# Nanobody substitutions at the surface of a Rhodococcus thioesterase

A proline lies at the centre of this site on a Rhodococcus thioesterase, with nanobody side chains gathered around its ring. It belongs to a strand and is surrounded by arginines, hydrophobic patches and the target's C-terminal loop. All structures and binding effects here are computed, and none has been measured.

Target sequence: MFERWRAVYDPKPWREVRPPRPVTIDVSAAMAHHGGRAANDLPLRVRAEGLDLDVQVPGLLHAWARTSRGEWLASCTFTIPTGNKLGSLEVTHWCPAAAVTAADQA

Starting nanobody (VHH) sequence: QLQLVESGGGLVQAGGSLRLSCTASGSTYLMGWFRQGPGKEREFVASIRVSFGLLYYVDSVKGRFTISRDNAKNTLYLQMNSLKSEDTAVYYCAAYSGTSLFAEPHWGKGTRVTVSS

Structure prediction before any mutation:
Amino acid sequence: MFERWRAVYDPKPWREVRPPRPVTIDVSAAMAHHGGRAANDLPLRVRAEGLDLDVQVPGLLHAWARTSRGEWLASCTFTIPTGNKLGSLEVTHWCPAAAVTAADQA
Amino acid sequence: QLQLVESGGGLVQAGGSLRLSCTASGSTYLMGWFRQGPGKEREFVASIRVSFGLLYYVDSVKGRFTISRDNAKNTLYLQMNSLKSEDTAVYYCAAYSGTSLFAEPHWGKGTRVTVSS
């Protein structure tokens, strides 16, 4: 994953998680989306068949990468459902750390 | 120390079924199954949250494997149906007892599953 990211010094600006860790993903935070409602002028078909970003879903954490501002991103695999739950999209995405939580959030 | 003891592995023909068990000696928040095939890295198979029974499966086992838990017995199960030769691996029970995303899980010793064609 990081073969082109040469890091000479410790601590490295990246960390692989092997094996992948199960996590919970806040999809709206992962996709940098702030909306919570569909507009009522949208067809019901669009609202039913479009991706529902206002959900929390299970996923797998594969790696961490640090930005030049010192923040951490998490590479996660998760599945986004459609509004009607009849469709889905599996993604692997670099999420803000805040979108990713351990299974026990207490 | 949290201890995890797996059982139920064995030799089975393709298309067959096995049920793995894992008993934990203490409290856990998230439990799961991982496996390591010959010459491969250990990979995720399935997990269950203890409190709510929220399930997660890797795509290659969906519809064939079922993870479950008996809270009274502190025991995790993996029902494996429609077994394929690629399911041959040592299966490891894992438990996560904290909220740190950097902490290693607690591992069992593993139980071997061999699927013959």

Numbering runs sequentially along each chain and follows no antibody scheme. Each candidate is built from the working design, the best one so far, and compared with it.

## The strand patch and the central proline

The first candidate changes Y to I at position 56 and T to N at position 99. Binder Y56 lies across target P58, G59 and L60, while T99 only grazes target A102 and D104. The pair ranks worse, and the nanobody cannot be placed reliably on the target. A flat ring may cover this stretch of strand better than a branched side chain, but the two substitutions cannot be judged separately.

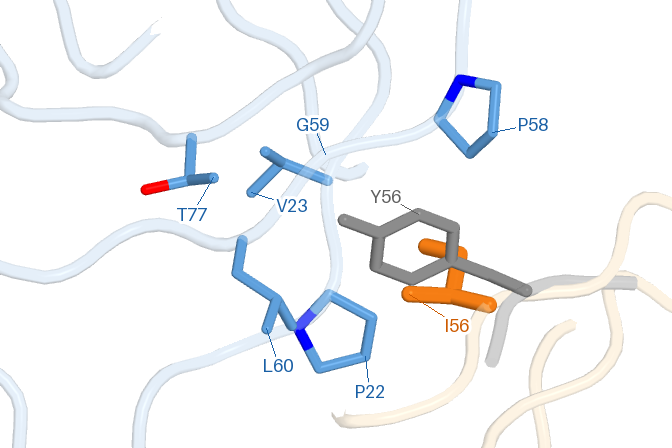
Y to I at position 56 near target P58, G59 and L60, with the old side chain gray, the new one orange and target residues blue. Here and below, any dashes link polar atoms that lie close in one sampled model; some don't hold up in repeat predictions, and the text doesn't count them.

The next substitution is Y to D at position 96, where the tyrosine rests against target R21 and P22. It comes out far behind in the prediction, with no dependable binding arrangement. Aspartate might seem a good partner for arginine, but the ring's broad contact with the proline and the arginine side chain probably matters more.

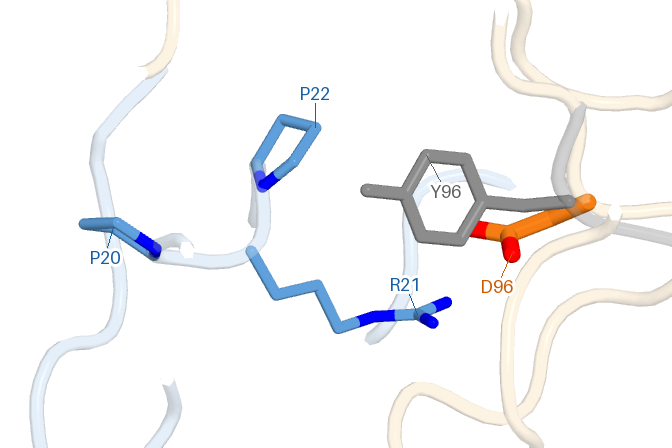
Y to D at position 96, overlaid on the earlier design's pose beside target P20, R21 and P22.

Another candidate combines Y to D at position 96 with L to I at position 101. Binder Y96 meets target R21 and P22, and L101 nestles among target R21, W64, V100 and A102. The combination is expected to hurt greatly, and its placement is uncertain. The aspartate alone produces a large setback, so this says little about the isoleucine.

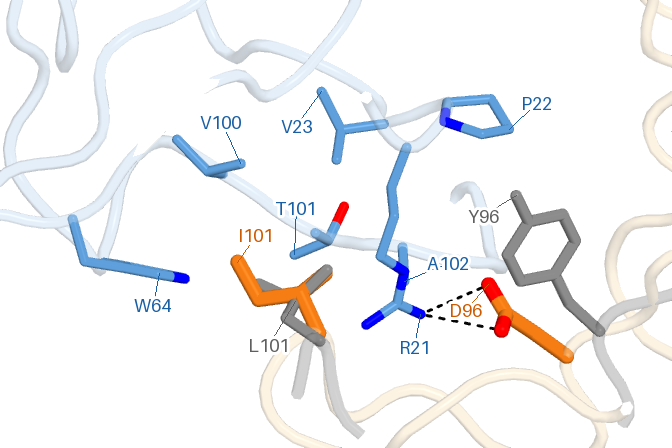
L to I at position 101 and Y to D at position 96, with target R21, P22, W64, V100 and A102.

At the edge of the strand patch, L to T at position 55 replaces a side chain that only brushes target P58. This candidate ranks better and becomes the working design. The threonine makes similarly faint contact. Elsewhere, binder Y29 leaves target D104, meets A102 and gains a hydrogen bond to R21. A small polar residue may suit this peripheral position, though the local contacts do not explain the gain.

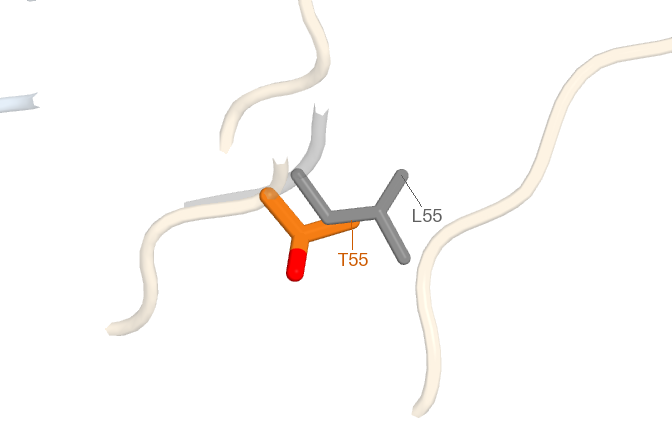
L to T at position 55, with no target residue close enough to be drawn.

## Between the central strand and the C-terminal loop

One candidate pairs S to A at position 51 with S to E at position 100. Binder S51 hydrogen bonds to target D104, and S100 is just within reach of target R21. The pair comes out behind in the prediction. A51 has no consistent target contact, while E100 makes a backbone hydrogen bond with target R21. Binder Y29 picks up target Q105, and binder L54 loses target P58. Removing the hydroxyl that bonds to D104 is a plausible cost, although neither substitution is tested alone.

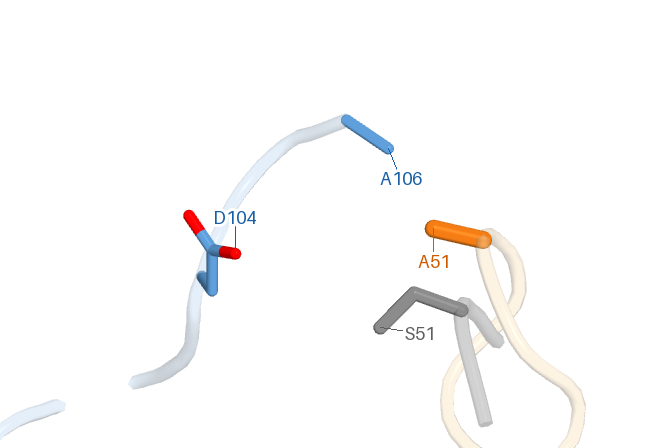
S to A at position 51, with target D104 and A106.

R to Y at position 49 replaces an arginine that hydrogen bonds to target T24 and lies against target D104, forming a salt bridge. The substitution is expected to help, and it joins T55 in the working design. The tyrosine keeps a hydrogen bond to T24, adds bonds to the target backbone at T24 and A102, and rests on A103 and D104. Bridging the strand and the loop with a rigid, hydroxyl-tipped ring appears to be worth more than the salt bridge.

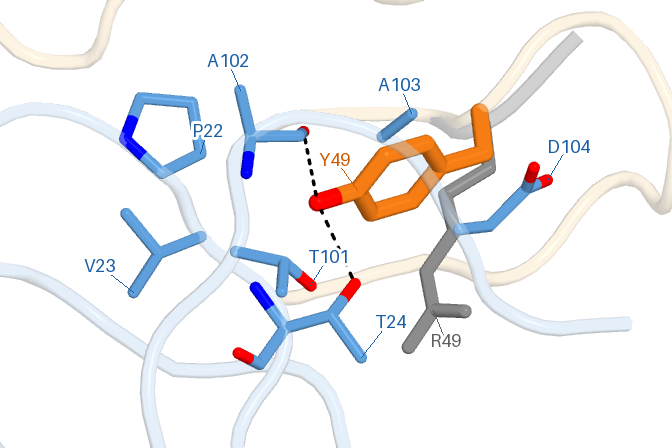
R to Y at position 49, with target T24, A102, A103 and D104.

Y to R at position 96 puts a long, positive side chain where the ring contacts target R21 and P22. It ranks far worse, and the prediction settles on no trustworthy complex. As with aspartate, loss of the ring is a likely cause, and repulsion from target R21 may add to it.

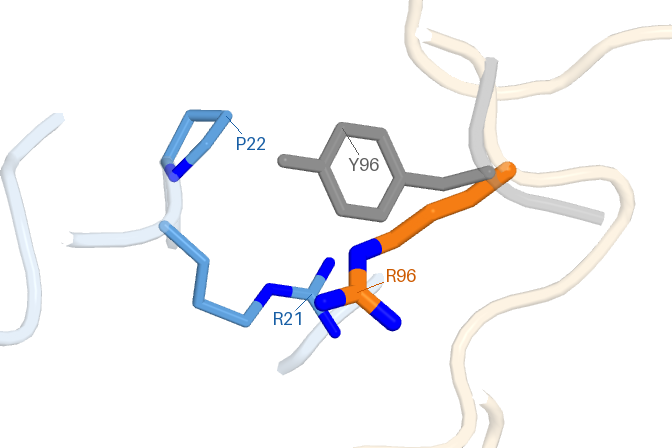
Y to R at position 96, overlaid on the earlier design's pose beside target R21 and P22.

Y to I at position 49 exchanges the tyrosine that bonds to target T24 and A102 and lies against A103 and D104. The candidate comes out far behind in the prediction. Isoleucine retains only the contact with A103. Binder Y29 also loses its bond to target R21, and binder L54 parts from target P58. Hydrophobic surface alone seems a poor replacement for the tyrosine's reach and hydroxyl.

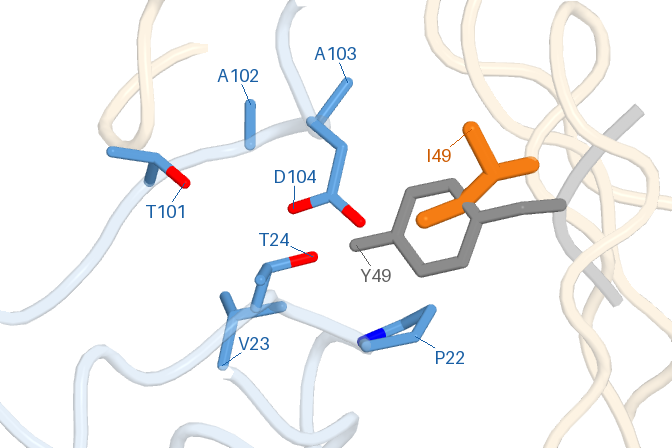
Y to I at position 49, with target T24 and the loop from T101 to D104.

Y to V at position 49 tries a smaller side chain in place of the same link between target T24 and the loop. It too ranks far worse. Valine touches only target D104, binder Y29 loses target R21 and A103, and binder L54 again loses target P58. Like isoleucine, valine has no side-chain group for hydrogen bonding and is probably too short to span the gap.

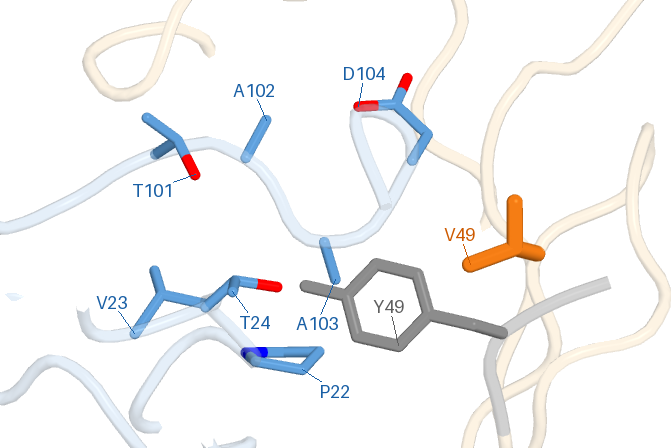
Y to V at position 49, with target T24, A102, A103 and D104.

## Around the proline and its neighbouring arginine

L to M at position 30 alters a side chain that sits against target P22. The substitution is expected to hurt substantially. Methionine still meets the proline, but binder Y49 loses its hydrogen bond to the backbone of target A102. The longer, unbranched chain may disturb the fit around that tyrosine, even though it remains hydrophobic.

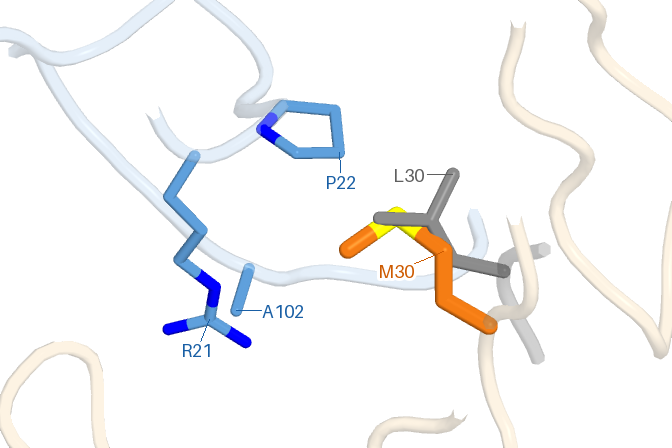
L to M at position 30, with target R21, P22 and A102.

The next candidate carries L to F at position 30 and F to K at position 102. Binder L30 contacts target P22, while F102 lies against target R15 and W64 and makes a backbone hydrogen bond with R15. The pair ranks far worse. F30 reaches target P22 and A103, but K102 gives up the phenylalanine's contacts and merely skims target R21. Binder F34 gains target P22, binder Y49 gains target P58 and a bond to the V23 backbone, and binder Y29 loses target R21, A102 and A103. Crowding at position 30 and a lysine among target arginines could both contribute.

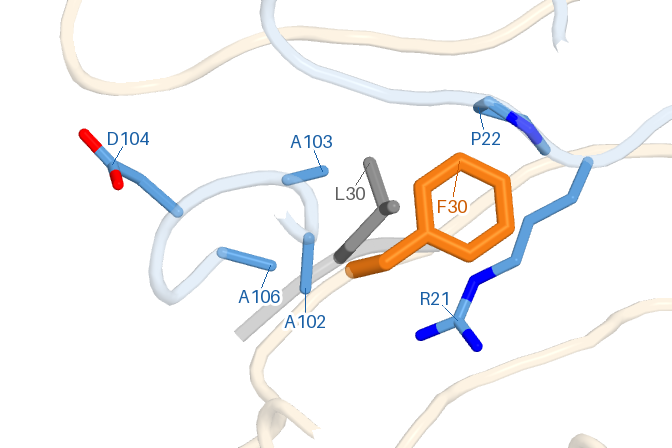
L to F at position 30, with target R21, P22, A102 and A103.

Y to H at position 29 changes a ring that hydrogen bonds to target R21 and covers target A102 and A103. It comes out behind in the prediction. Histidine keeps only a glancing contact with A102, suggesting that the smaller, more polar ring covers these alanines less well.

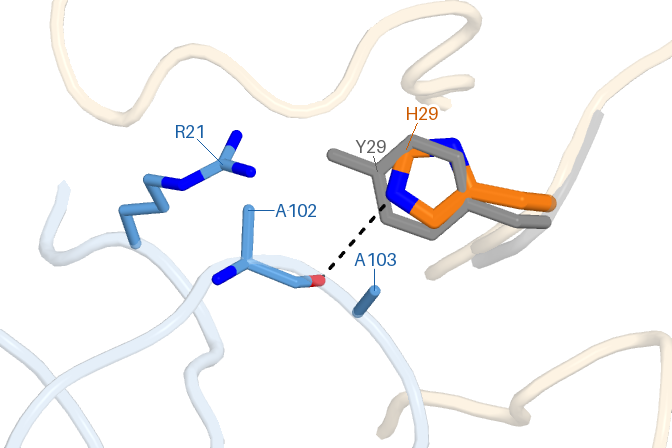
Y to H at position 29, with target R21, A102 and A103.

Y to W at position 96 comes together with F to P at position 102. The tyrosine contacts target R21 and P22, and the phenylalanine contacts target R15 and W64. This candidate ranks far worse and has no reliable placement. Tryptophan may be too bulky, while proline removes both an aromatic ring and a backbone hydrogen bond donor. Either could be responsible.

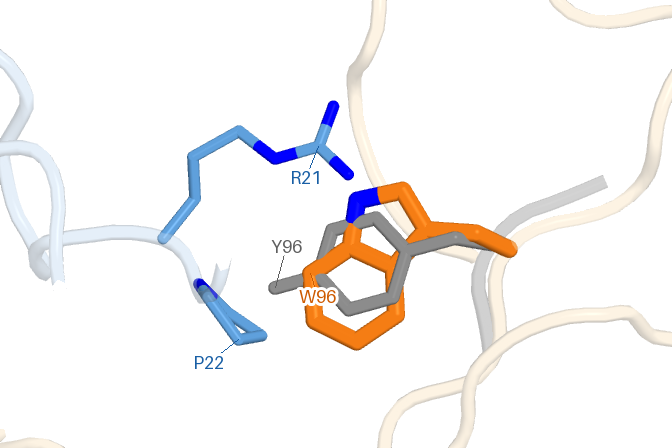
Y to W at position 96, overlaid on the earlier design's pose beside target R21 and P22.

## The target's tail and the central strand

One candidate changes F to S at position 52 and S to T at position 97. Binder F52 leans on target A106, the end of the chain, while S97 has no lasting target contact. The pair comes out ahead in the prediction, and both substitutions enter the working design. S52 hydrogen bonds to target D104, T97 still has no steady partner on the target, and binder Y29 loses its bond to target R21. A polar bond to the aspartate may be more useful than contact with a potentially mobile chain end, but an indirect contribution from T97 cannot be excluded.

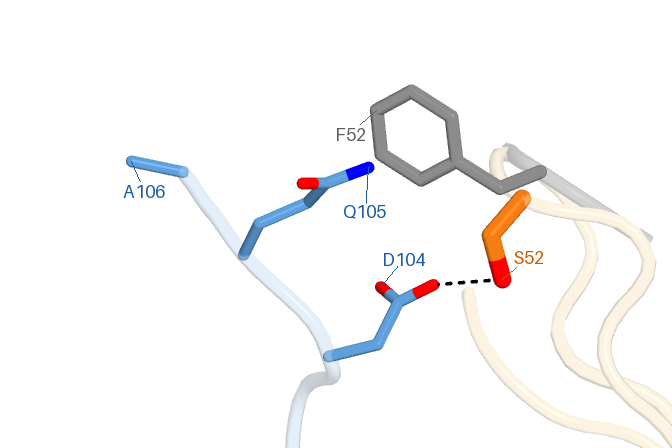
F to S at position 52, with target D104, Q105 and A106.

S to I at position 47 enlarges a side chain that touches target P22. It is expected to hurt a great deal. Isoleucine keeps that contact, but binder F44 loses its own contact with the proline. Binder Y29 also loses target A103, and binder Y49 loses its bond to the backbone of target A102. The added bulk probably pushes neighbours out of place.

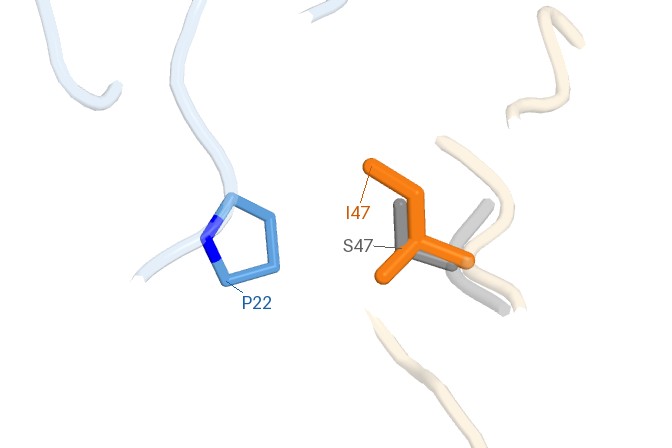
S to I at position 47, beside target P22.

Y to V at position 49 returns, now alongside S52 and T97. Here the tyrosine bonds to target T24 and to the backbone of V23, T24 and A102, and it lies against V23, A103 and D104. The candidate ranks far worse. Valine touches only A103. Binder L30 and L101 gain target A103 and T101 respectively, but binder S52 loses its bond to target D104 and binder K62 its salt bridge to target E90. The added contacts apparently cannot replace the tyrosine's hydrogen bonds.

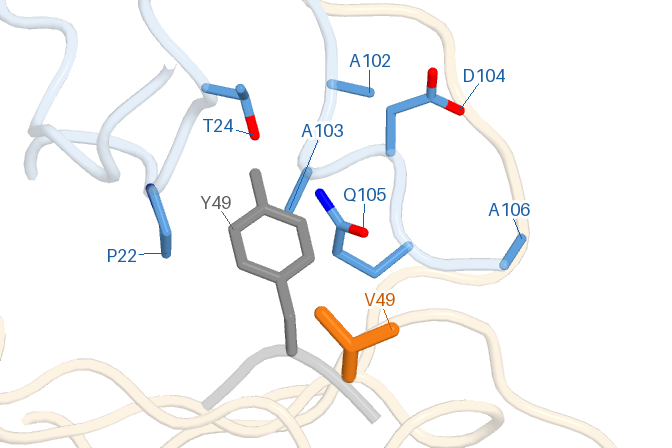
Y to V at position 49, with target P22, T24 and the stretch from A102 to A106.

Y to E at position 96 places an acid longer than aspartate where the ring meets target R21 and P22. It comes out far behind in the prediction, without a well-defined complex. Both acids and arginine fare badly here, which suggests that the position needs an uncharged ring more than a particular charge.

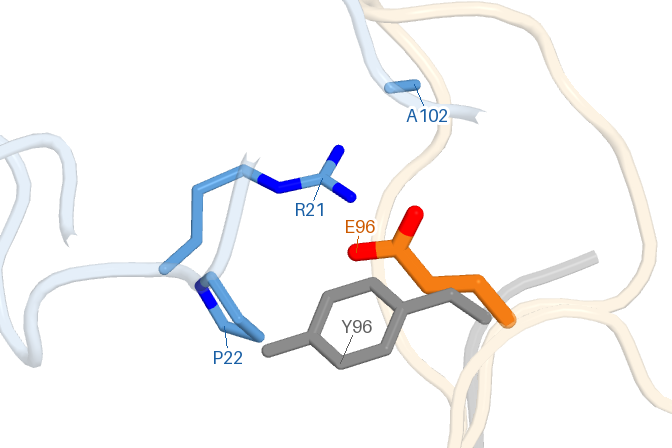
Y to E at position 96, overlaid on the earlier design's pose beside target R21, P22 and A102.

## The whole interface

The best design overall carries R to Y at position 49, F to S at position 52, L to T at position 55 and S to T at position 97. It ranks far better than the start, and its interface is predicted with confidence.

Final nanobody sequence: QLQLVESGGGLVQAGGSLRLSCTASGSTYLMGWFRQGPGKEREFVASIYVSSGLTYYVDSVKGRFTISRDNAKNTLYLQMNSLKSEDTAVYYCAAYTGTSLFAEPHWGKGTRVTVSS

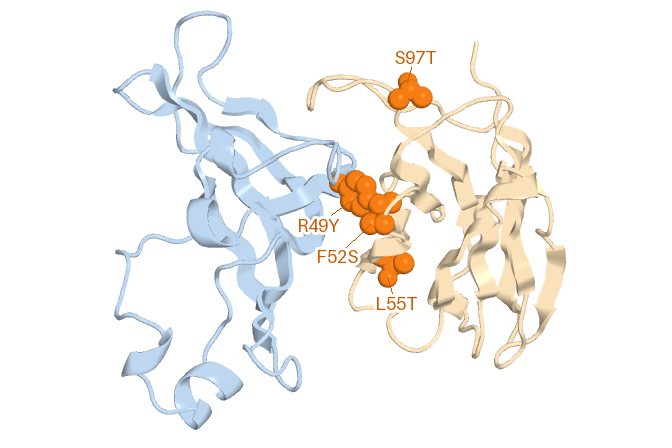
The whole final complex, with the target pale blue, the binder pale orange and side chains that differ from the start as orange spheres.

The predictions favor a close fit around target P22, with tyrosine at binder position 96, leucine at 30 and a small serine at 47. They also favor tyrosine at 49, to link target T24 with the C-terminal loop, and tyrosine at 29, to cover target A102 and A103. At the rim, threonine is preferred to leucine at binder position 55.

Paired substitutions give less direct support for binder serines at 51 and 52 near target D104, for binder Y56 across target P58 to L60, and for binder F102 against target R15 and W64. Binder L101 occupies the neighbouring hydrophobic patch, though it is never varied alone.

The changes the predictions most clearly disfavor are a charge at binder position 96, a short aliphatic side chain at 49, and a longer or bulkier residue at 30 or 47.